# Mutating a minibinder against an alpha-glucosidase C-terminal domain

The target is the alpha-glucosidase C-terminal domain-containing protein of *Jeotgalibaca porci*, possibly just one domain of it.

Target sequence: NVEKEIADGKIFPYYQKLIQLRKEMPLISDGSYKGILLDDKEVYAYVREKDGQRLLVLNHFYGTDYTLTLPEEYVDEAAEVVIGNYETACLQKEMTLRPYETVAFLLK

Starting binder: SIALEIVERLIEIAEENPKVSKEMTSIAKRAYKEFKKNEDTADGQRLVKAIIFYLVFNGLDDDDLEKIAAQ

All structures and effects on binding here are computed predictions, not measurements.

## Trial 1: lysine in place of both Phe57 and Asn58

Both residues sit in the binder's third helix. Phe57 packs against target Leu18, Leu21, Ile28 and Ile83, and Asn58 against target Tyr46. With two lysines, predicted affinity stays about where it was, and the starting design remains the parent.

Lys57 makes a backbone hydrogen bond to target Arg22, while Lys58 lies near the like-charged target Arg48. The contacts do not explain why losing the hydrophobic packing costs so little.

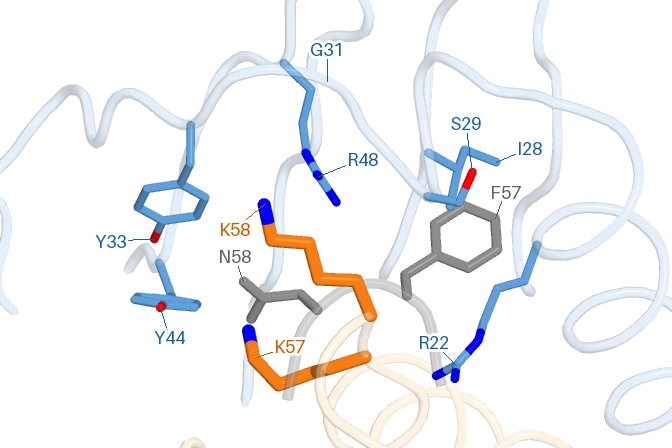
Lysine at binder positions 57 and 58 near target Arg22, Ile28 and Arg48, with old side chains gray, new ones orange and target residues blue. Only one of the repeated predictions is pictured each time, with dashes for its possible hydrogen bonds; only those that persist from model to model count as bonds in the text.

## Trial 2: valine in place of Gln45, tyrosine in place of Ala50

In the same helix, Gln45 touches target Ile11, and Ala50 touches target Phe61 and Thr102. With these mutations, the binder is expected to bind about as tightly, so the parent stays.

Val45 shifts to target Lys10. Tyr50 keeps only Thr102, so its added bulk appears to buy no extra packing.

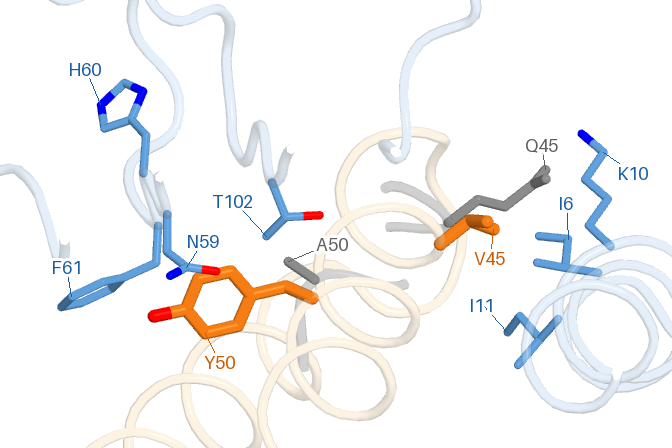
Val45 and Tyr50 with target Lys10, Ile11, Phe61 and Thr102.

## Trial 3: glycine in place of Asp40, glutamate in place of Gln45

Binder Asp40 lies in a loop with no steady target contact, while Gln45 rests on target Ile11. The pair improves predicted affinity and becomes the parent.

Gly40 also makes no steady contact, and Glu45 packs on target Lys10. A carboxylate plausibly suits that positive neighbor, although no salt bridge appears and the glycine may contribute.

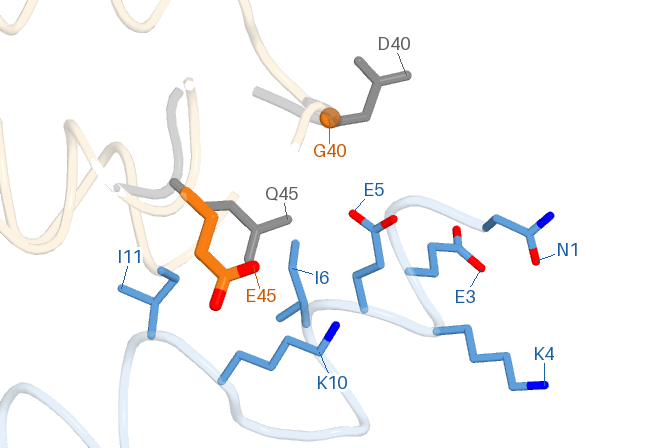
Gly40 and Glu45 with target Lys4, Lys10 and Ile11.

## Trial 4: glycine in place of Asp43, valine in place of Ile52

On the binder's third helix, Asp43 packs against target Tyr100, and Ile52 against target Tyr15 and Leu18. Set against the parent, this variant comes out behind in predicted affinity and is dropped.

Gly43 hardly reaches Tyr100, and Val52 keeps both partners with one carbon fewer. Thinner packing could be responsible, as could glycine's tendency to loosen a helix.

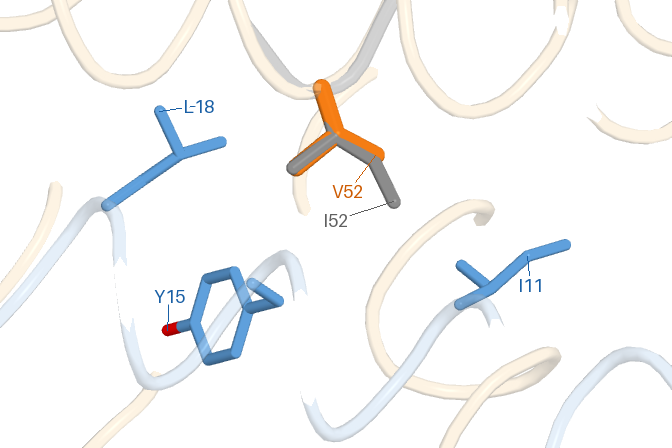
Val52 with target Ile11, Tyr15 and Leu18.

## Trial 5: methionine in place of Tyr54, isoleucine in place of Val56

Binder Tyr54 touches target Phe61. Val56 packs on target Tyr15, Leu18 and Ile19, and its backbone hydrogen-bonds to target Arg22. With both mutations, modelled affinity is essentially unchanged, and neither is kept.

Met54 reaches target Tyr44 as well as Phe61, and Ile56 reproduces the valine's contacts. Both sites seem to accept a modest hydrophobic exchange.

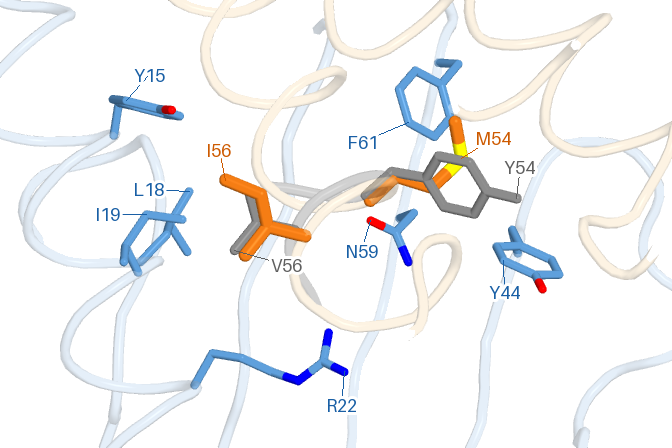
Met54 and Ile56 with target Tyr15, Leu18, Ile19, Tyr44 and Phe61.

## Trial 6: asparagine in place of Ala50, glutamine in place of Phe53

Binder Ala50 touches target Phe61 and Thr102, while Phe53 spans target Leu18, Val57, Ile83 and Thr102 through Ala104. This variant is expected to bind about as tightly as the parent, which stays.

Asn50 adds hydrogen bonds to the backbone of target His60, Tyr100 and Glu101. Gln53 keeps Leu18 and hydrogen-bonds to Thr102. These polar contacts may offset the lost aromatic packing.

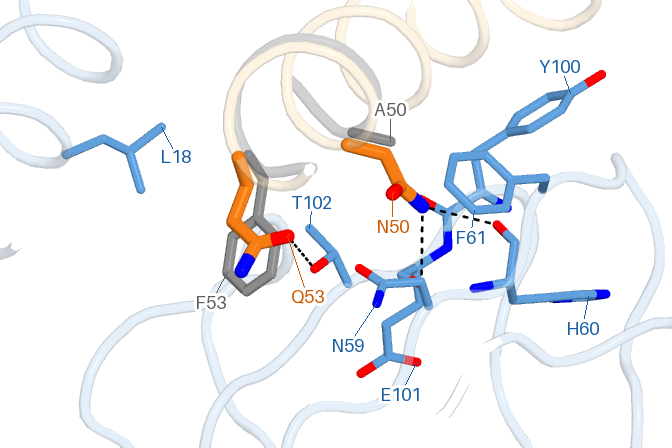
Asn50 and Gln53 with target Leu18, His60, Tyr100, Glu101 and Thr102.

## Trial 7: tryptophan in place of Met24, glycine in place of Ala50

Met24, in the binder's second helix, touches target Tyr44, and Ala50 sits on target Phe61 and Thr102. The change weakens predicted affinity and is discarded.

Trp24 spreads over target Val43, Tyr44 and Phe61, but Gly50 only grazes the alanine's partners. Removing the methyl group may leave a gap and soften the helix, though the tryptophan could also be at fault.

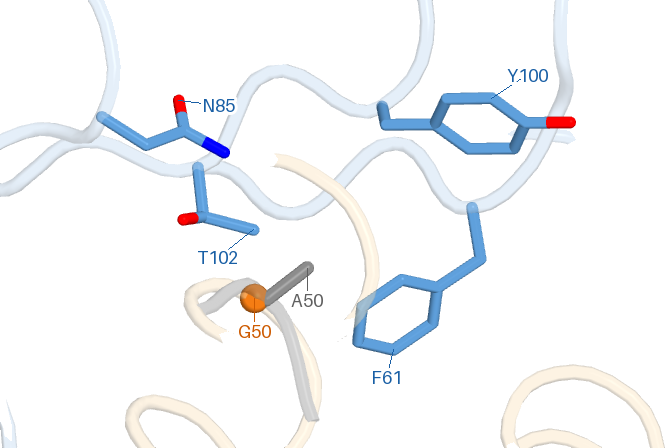
Gly50 with target Phe61, Asn85, Tyr100 and Thr102.

## Trial 8: isoleucine in place of Val56, glutamate in place of Leu60

Binder Val56 packs on target Tyr15, Leu18 and Ile19. Both it and Leu60, in the following loop, make backbone hydrogen bonds to target Arg22. In predicted affinity the variant trails the parent and is set aside.

Ile56 keeps its contacts and adds packing on Arg22, but Glu60 loses its hydrogen bond. The salt bridge to Arg22 passes from binder Asp62 to Asp61. Since Ile56 is tolerated in trial 5, a loop disturbed by glutamate is the likelier cause.

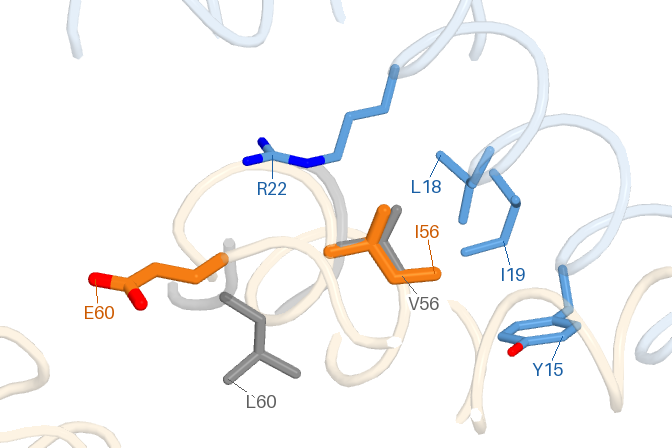
Ile56 and Glu60 with target Tyr15, Leu18, Ile19 and Arg22.

## Trial 9: glutamine in place of Ile2, glutamate in place of Ile52

Ile2, in the binder's first helix, has no steady target contact in this parent, whereas Ile52 lies on target Tyr15 and Leu18. With these mutations, computed affinity falls, and the parent stands.

Gln2 likewise has no steady partner. Glu52 touches target Ile11 and Tyr15 but loses Leu18. A charge probably pays for shedding water on this hydrophobic surface.

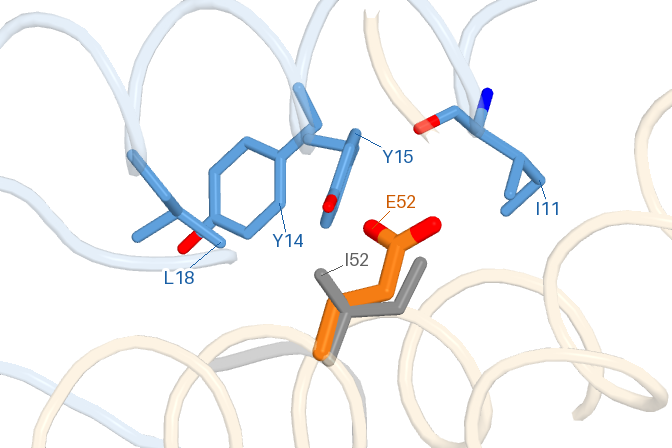
Glu52 with target Ile11, Tyr14, Tyr15 and Leu18.

## Trial 10: isoleucine in place of Leu47, glycine in place of Asn58

In the binder's third helix, Leu47 packs on target Tyr100 and Asn58 on target Tyr46. With this pair, the binder is expected to bind more tightly, and both mutations carry forward.

Ile47 keeps Tyr100, while Gly58 makes little contact with Tyr46. Binder Arg30 and Ala31 gain contacts with target Phe61. The binder may be settling into a better position, but neither mutation can be credited alone.

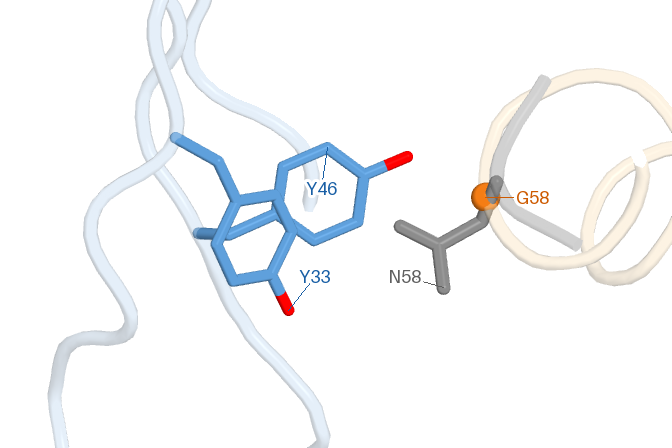
Gly58 with target Tyr33 and Tyr46.

## Trial 11: valine in place of Glu34, isoleucine in place of Lys49

Glu34, on the binder's second helix, just brushes target Tyr100, and Lys49 packs on target Tyr14 and Asn85. The pair sharply weakens predicted affinity and is not kept.

Val34 remains marginal, and Ile49 retains only Tyr14. A short, branched side chain presumably cannot span this partly polar site as lysine does, though valine may add to the loss.

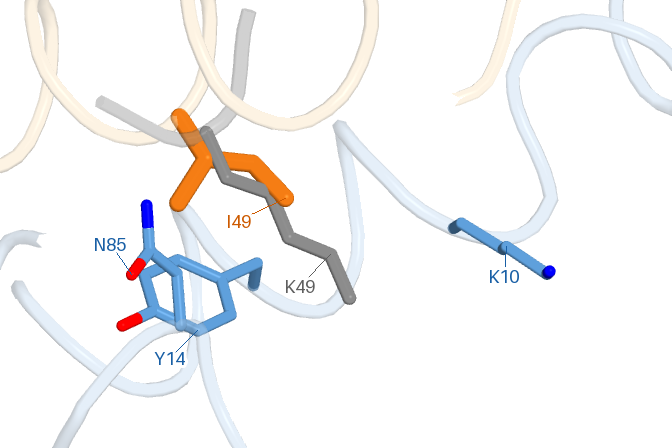
Ile49 with target Lys10, Tyr14 and Asn85.

## Trial 12: glutamine in place of Phe53, isoleucine in place of Val56

Binder Phe53 covers target Leu18, Val57, Asn59, Ile83 and Thr102 through Ala104. Val56 packs on target Tyr15, Leu18 and Arg22. In predicted affinity this variant comes out ahead, making it the new parent.

Gln53 hydrogen-bonds to target Tyr14 and Thr102, and through its backbone to target Tyr46. Ile56 picks up target Ile19. Glutamine may suit the site by satisfying hydroxyl groups while still packing on Leu18. Each mutation appears earlier without a gain, so the pairing or the changed parent probably matters.

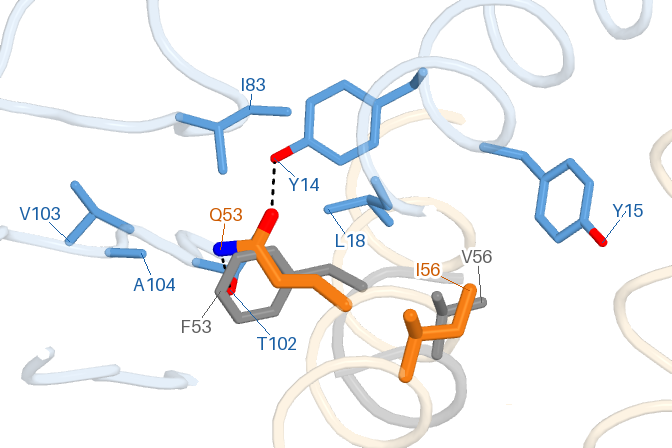
Gln53 and Ile56 with target Tyr14, Tyr15, Leu18 and Thr102.

## Trial 13: leucine in place of Ala31, asparagine in place of Ala50

Both binder alanines touch target Phe61, and Ala50 also touches target Thr102. With the larger residues, predicted affinity drops, so the alanines stay.

Leu31 adds target Tyr100, and Asn50 forms the same backbone bonds as in trial 6. However, binder Arg30 loses its hydrogen bond to target Tyr62. Enlarging two residues beside Phe61 at once may crowd the loop.

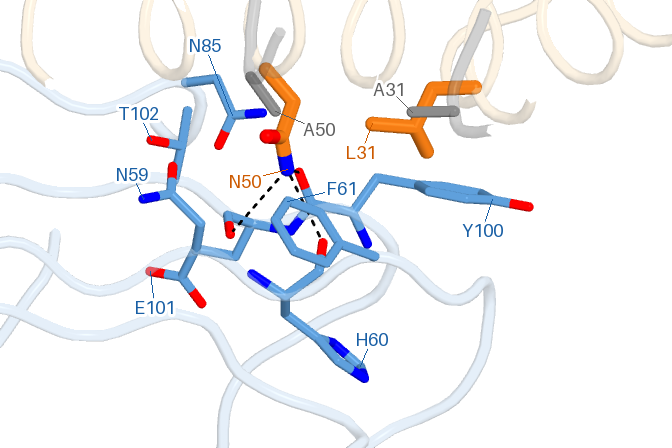
Leu31 and Asn50 with target His60, Phe61, Tyr100 and Thr102.

## Trial 14: methionine in place of Asp43, phenylalanine in place of Ile56

Binder Asp43 touches target Tyr100. Ile56 packs on target Tyr15, Leu18 and Ile19, with a backbone bond to target Arg22. This variant is expected to bind far less tightly, and the parent is retained.

Met43 adds target Pro99. Phe56 packs on all four of the isoleucine's partners but loses the hydrogen bond. The ring may be too bulky to let the backbone approach, and losing an aspartate near the helix start may also hurt.

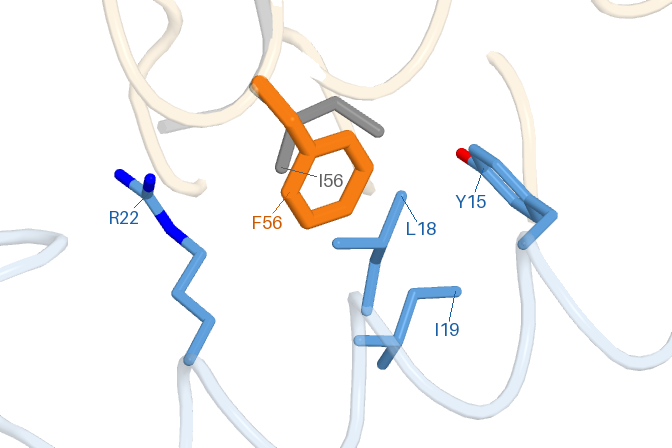
Phe56 with target Tyr15, Leu18, Ile19 and Arg22.

## Trial 15: phenylalanine in place of Glu45, tryptophan in place of Ile51

Binder Glu45 rests on target Lys10, while Ile51 scarcely meets target Phe61. The aromatic pair greatly weakens predicted affinity and is dropped.

Phe45 touches target Ile6, Ala7, Lys10 and Ile11, yet it removes the negative charge beside Lys10. Trp51 gains nothing at the interface and may strain the binder's own packing. A wider footprint need not mean a better fit.

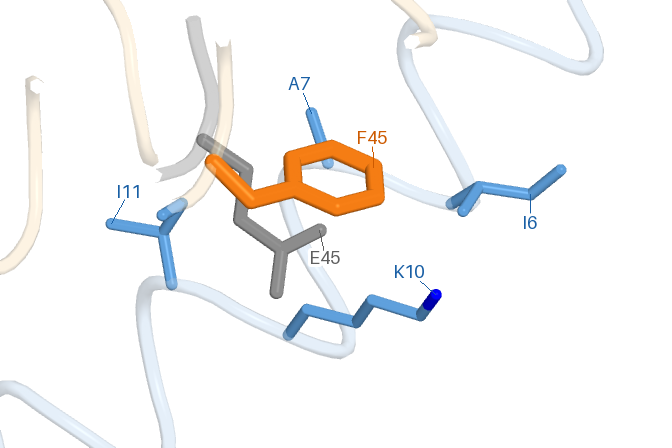
Phe45 with target Ile6, Ala7, Lys10 and Ile11.

## Trial 16: phenylalanine in place of Arg30, tryptophan in place of Leu65

Binder Arg30 hydrogen-bonds to target Tyr62, and Leu65, in the fourth helix, packs on target Ile19 and Arg22. The variant's predicted affinity lands far behind that of the parent, which stays.

Phe30 trades the hydrogen bond for packing on target Phe61 and Tyr62, and Trp65 extends to target Lys23. The binder's first helix loses contacts with target Asp8, Phe12 and Tyr15, suggesting that the rings displace it.

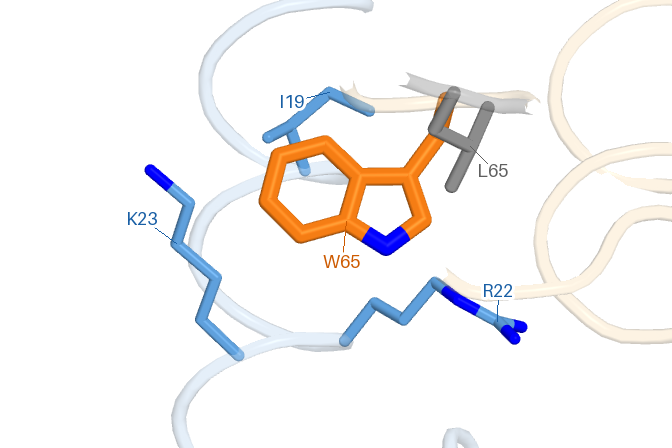
Trp65 with target Ile19, Arg22 and Lys23.

## Trial 17: leucine in place of Ile47, asparagine in place of Gly58

Binder Ile47 packs on target Tyr100, and in this parent the Gly58 backbone hydrogen-bonds to target Tyr46. With the starting residues restored, predicted affinity falls steeply, so the reversal is discarded.

Leu47 keeps Tyr100, and Asn58 both packs on and hydrogen-bonds to Tyr46. Yet the binder's second helix loses contacts with target Phe61, Tyr62 and Tyr100. Together with trial 10, this suggests that the Ile47 and Gly58 pair helps seat that helix.

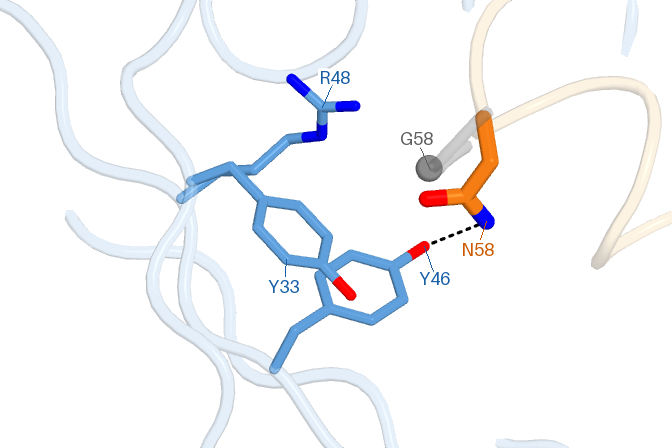
Asn58 with target Tyr33, Tyr46 and Arg48.

## Trial 18: arginine in place of Glu23, leucine in place of Ile52

Glu23, in the binder's second helix, only skims target Tyr44, while Ile52 packs on target Tyr14, Tyr15 and Leu18. The binder is now expected to bind more tightly, and this variant becomes the parent.

Arg23 packs on Tyr44, as arginine often does on aromatic rings. Leu52 keeps only Tyr15, but it preserves hydrophobic bulk and favors a helix more than isoleucine does. Either mutation could supply the gain.

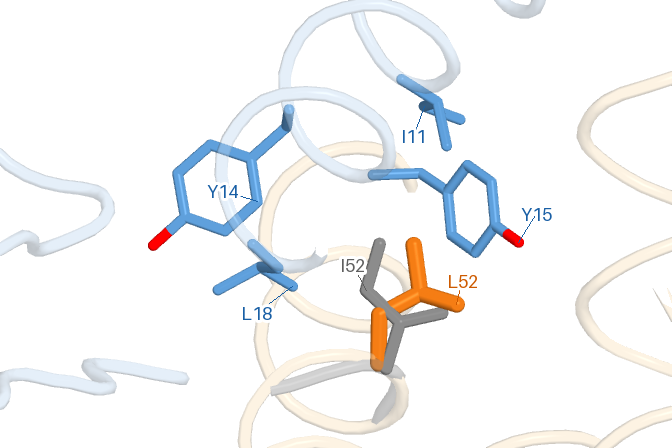
Leu52 with target Ile11, Tyr14, Tyr15 and Leu18.

## Trial 19: serine in place of Ile6, arginine in place of Glu45

Ile6, in the binder's first helix, packs on target Phe12 and Tyr15, and Glu45 on target Lys10. These mutations lower predicted affinity and are not kept.

Ser6 has no steady contact, and Arg45 touches target Ile11 while placing a positive charge near Lys10. Lost packing and charge repulsion are both plausible causes.

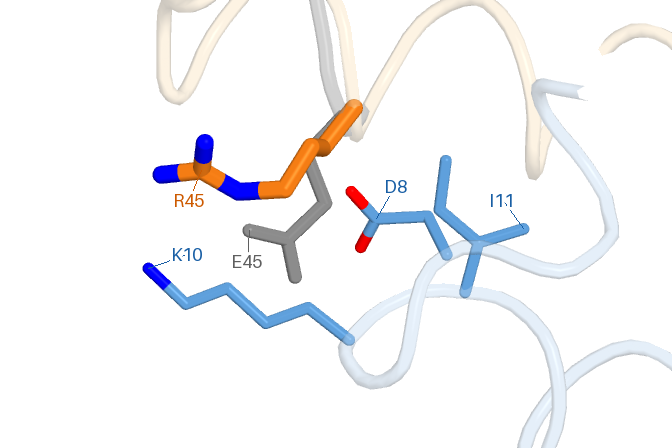
Arg45 with target Asp8, Lys10 and Ile11.

## The final design

The best design is the parent from trial 18. It carries Arg23, Gly40, Glu45, Ile47, Leu52, Gln53, Ile56 and Gly58, and is predicted to bind far better than the start, with a confidently modelled interface.

Final binder: SIALEIVERLIEIAEENPKVSKRMTSIAKRAYKEFKKNEGTADGERIVKAILQYLIFGGLDDDDLEKIAAQ

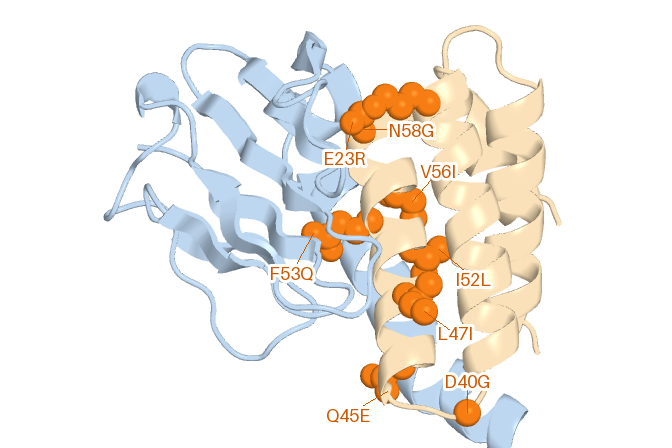
The final complex, with the target pale blue, the binder pale orange and side chains that differ from the start as orange spheres.

## What this target wants from a binder

The predictions favor medium-sized aliphatic side chains against target Phe12, Tyr15, Leu18 and Ile19, supplied by binder Ile6, Leu52, Ile56 and Leu65. Binder Phe57 fills the neighboring hydrophobic patch, although an early variant tolerates lysine there. Target Arg22 takes backbone hydrogen bonds from binder positions 56 and 60 and a salt bridge from Asp62.

Polar residues are favored where they meet suitable partners: binder Glu45 beside target Lys10, Lys49 across target Tyr14 and Asn85, and Gln53 between target Tyr14 and Thr102. Binder Arg23, Arg30 and Ile47 engage target Tyr44, Tyr62 and Tyr100, respectively. Small residues suit binder positions 31 and 50, as alanines beside target Phe61, and position 58, as glycine beside target Tyr46.

The predictions disfavor variants with aromatic rings at binder positions 30, 45, 51, 56 or 65, glycine at 43 or 50, a shortened side chain at 6 or 49, glutamate at 52 or 60, or a positive charge at 45. Because every trial changes two residues, each of these preferences is an inference from paired mutations.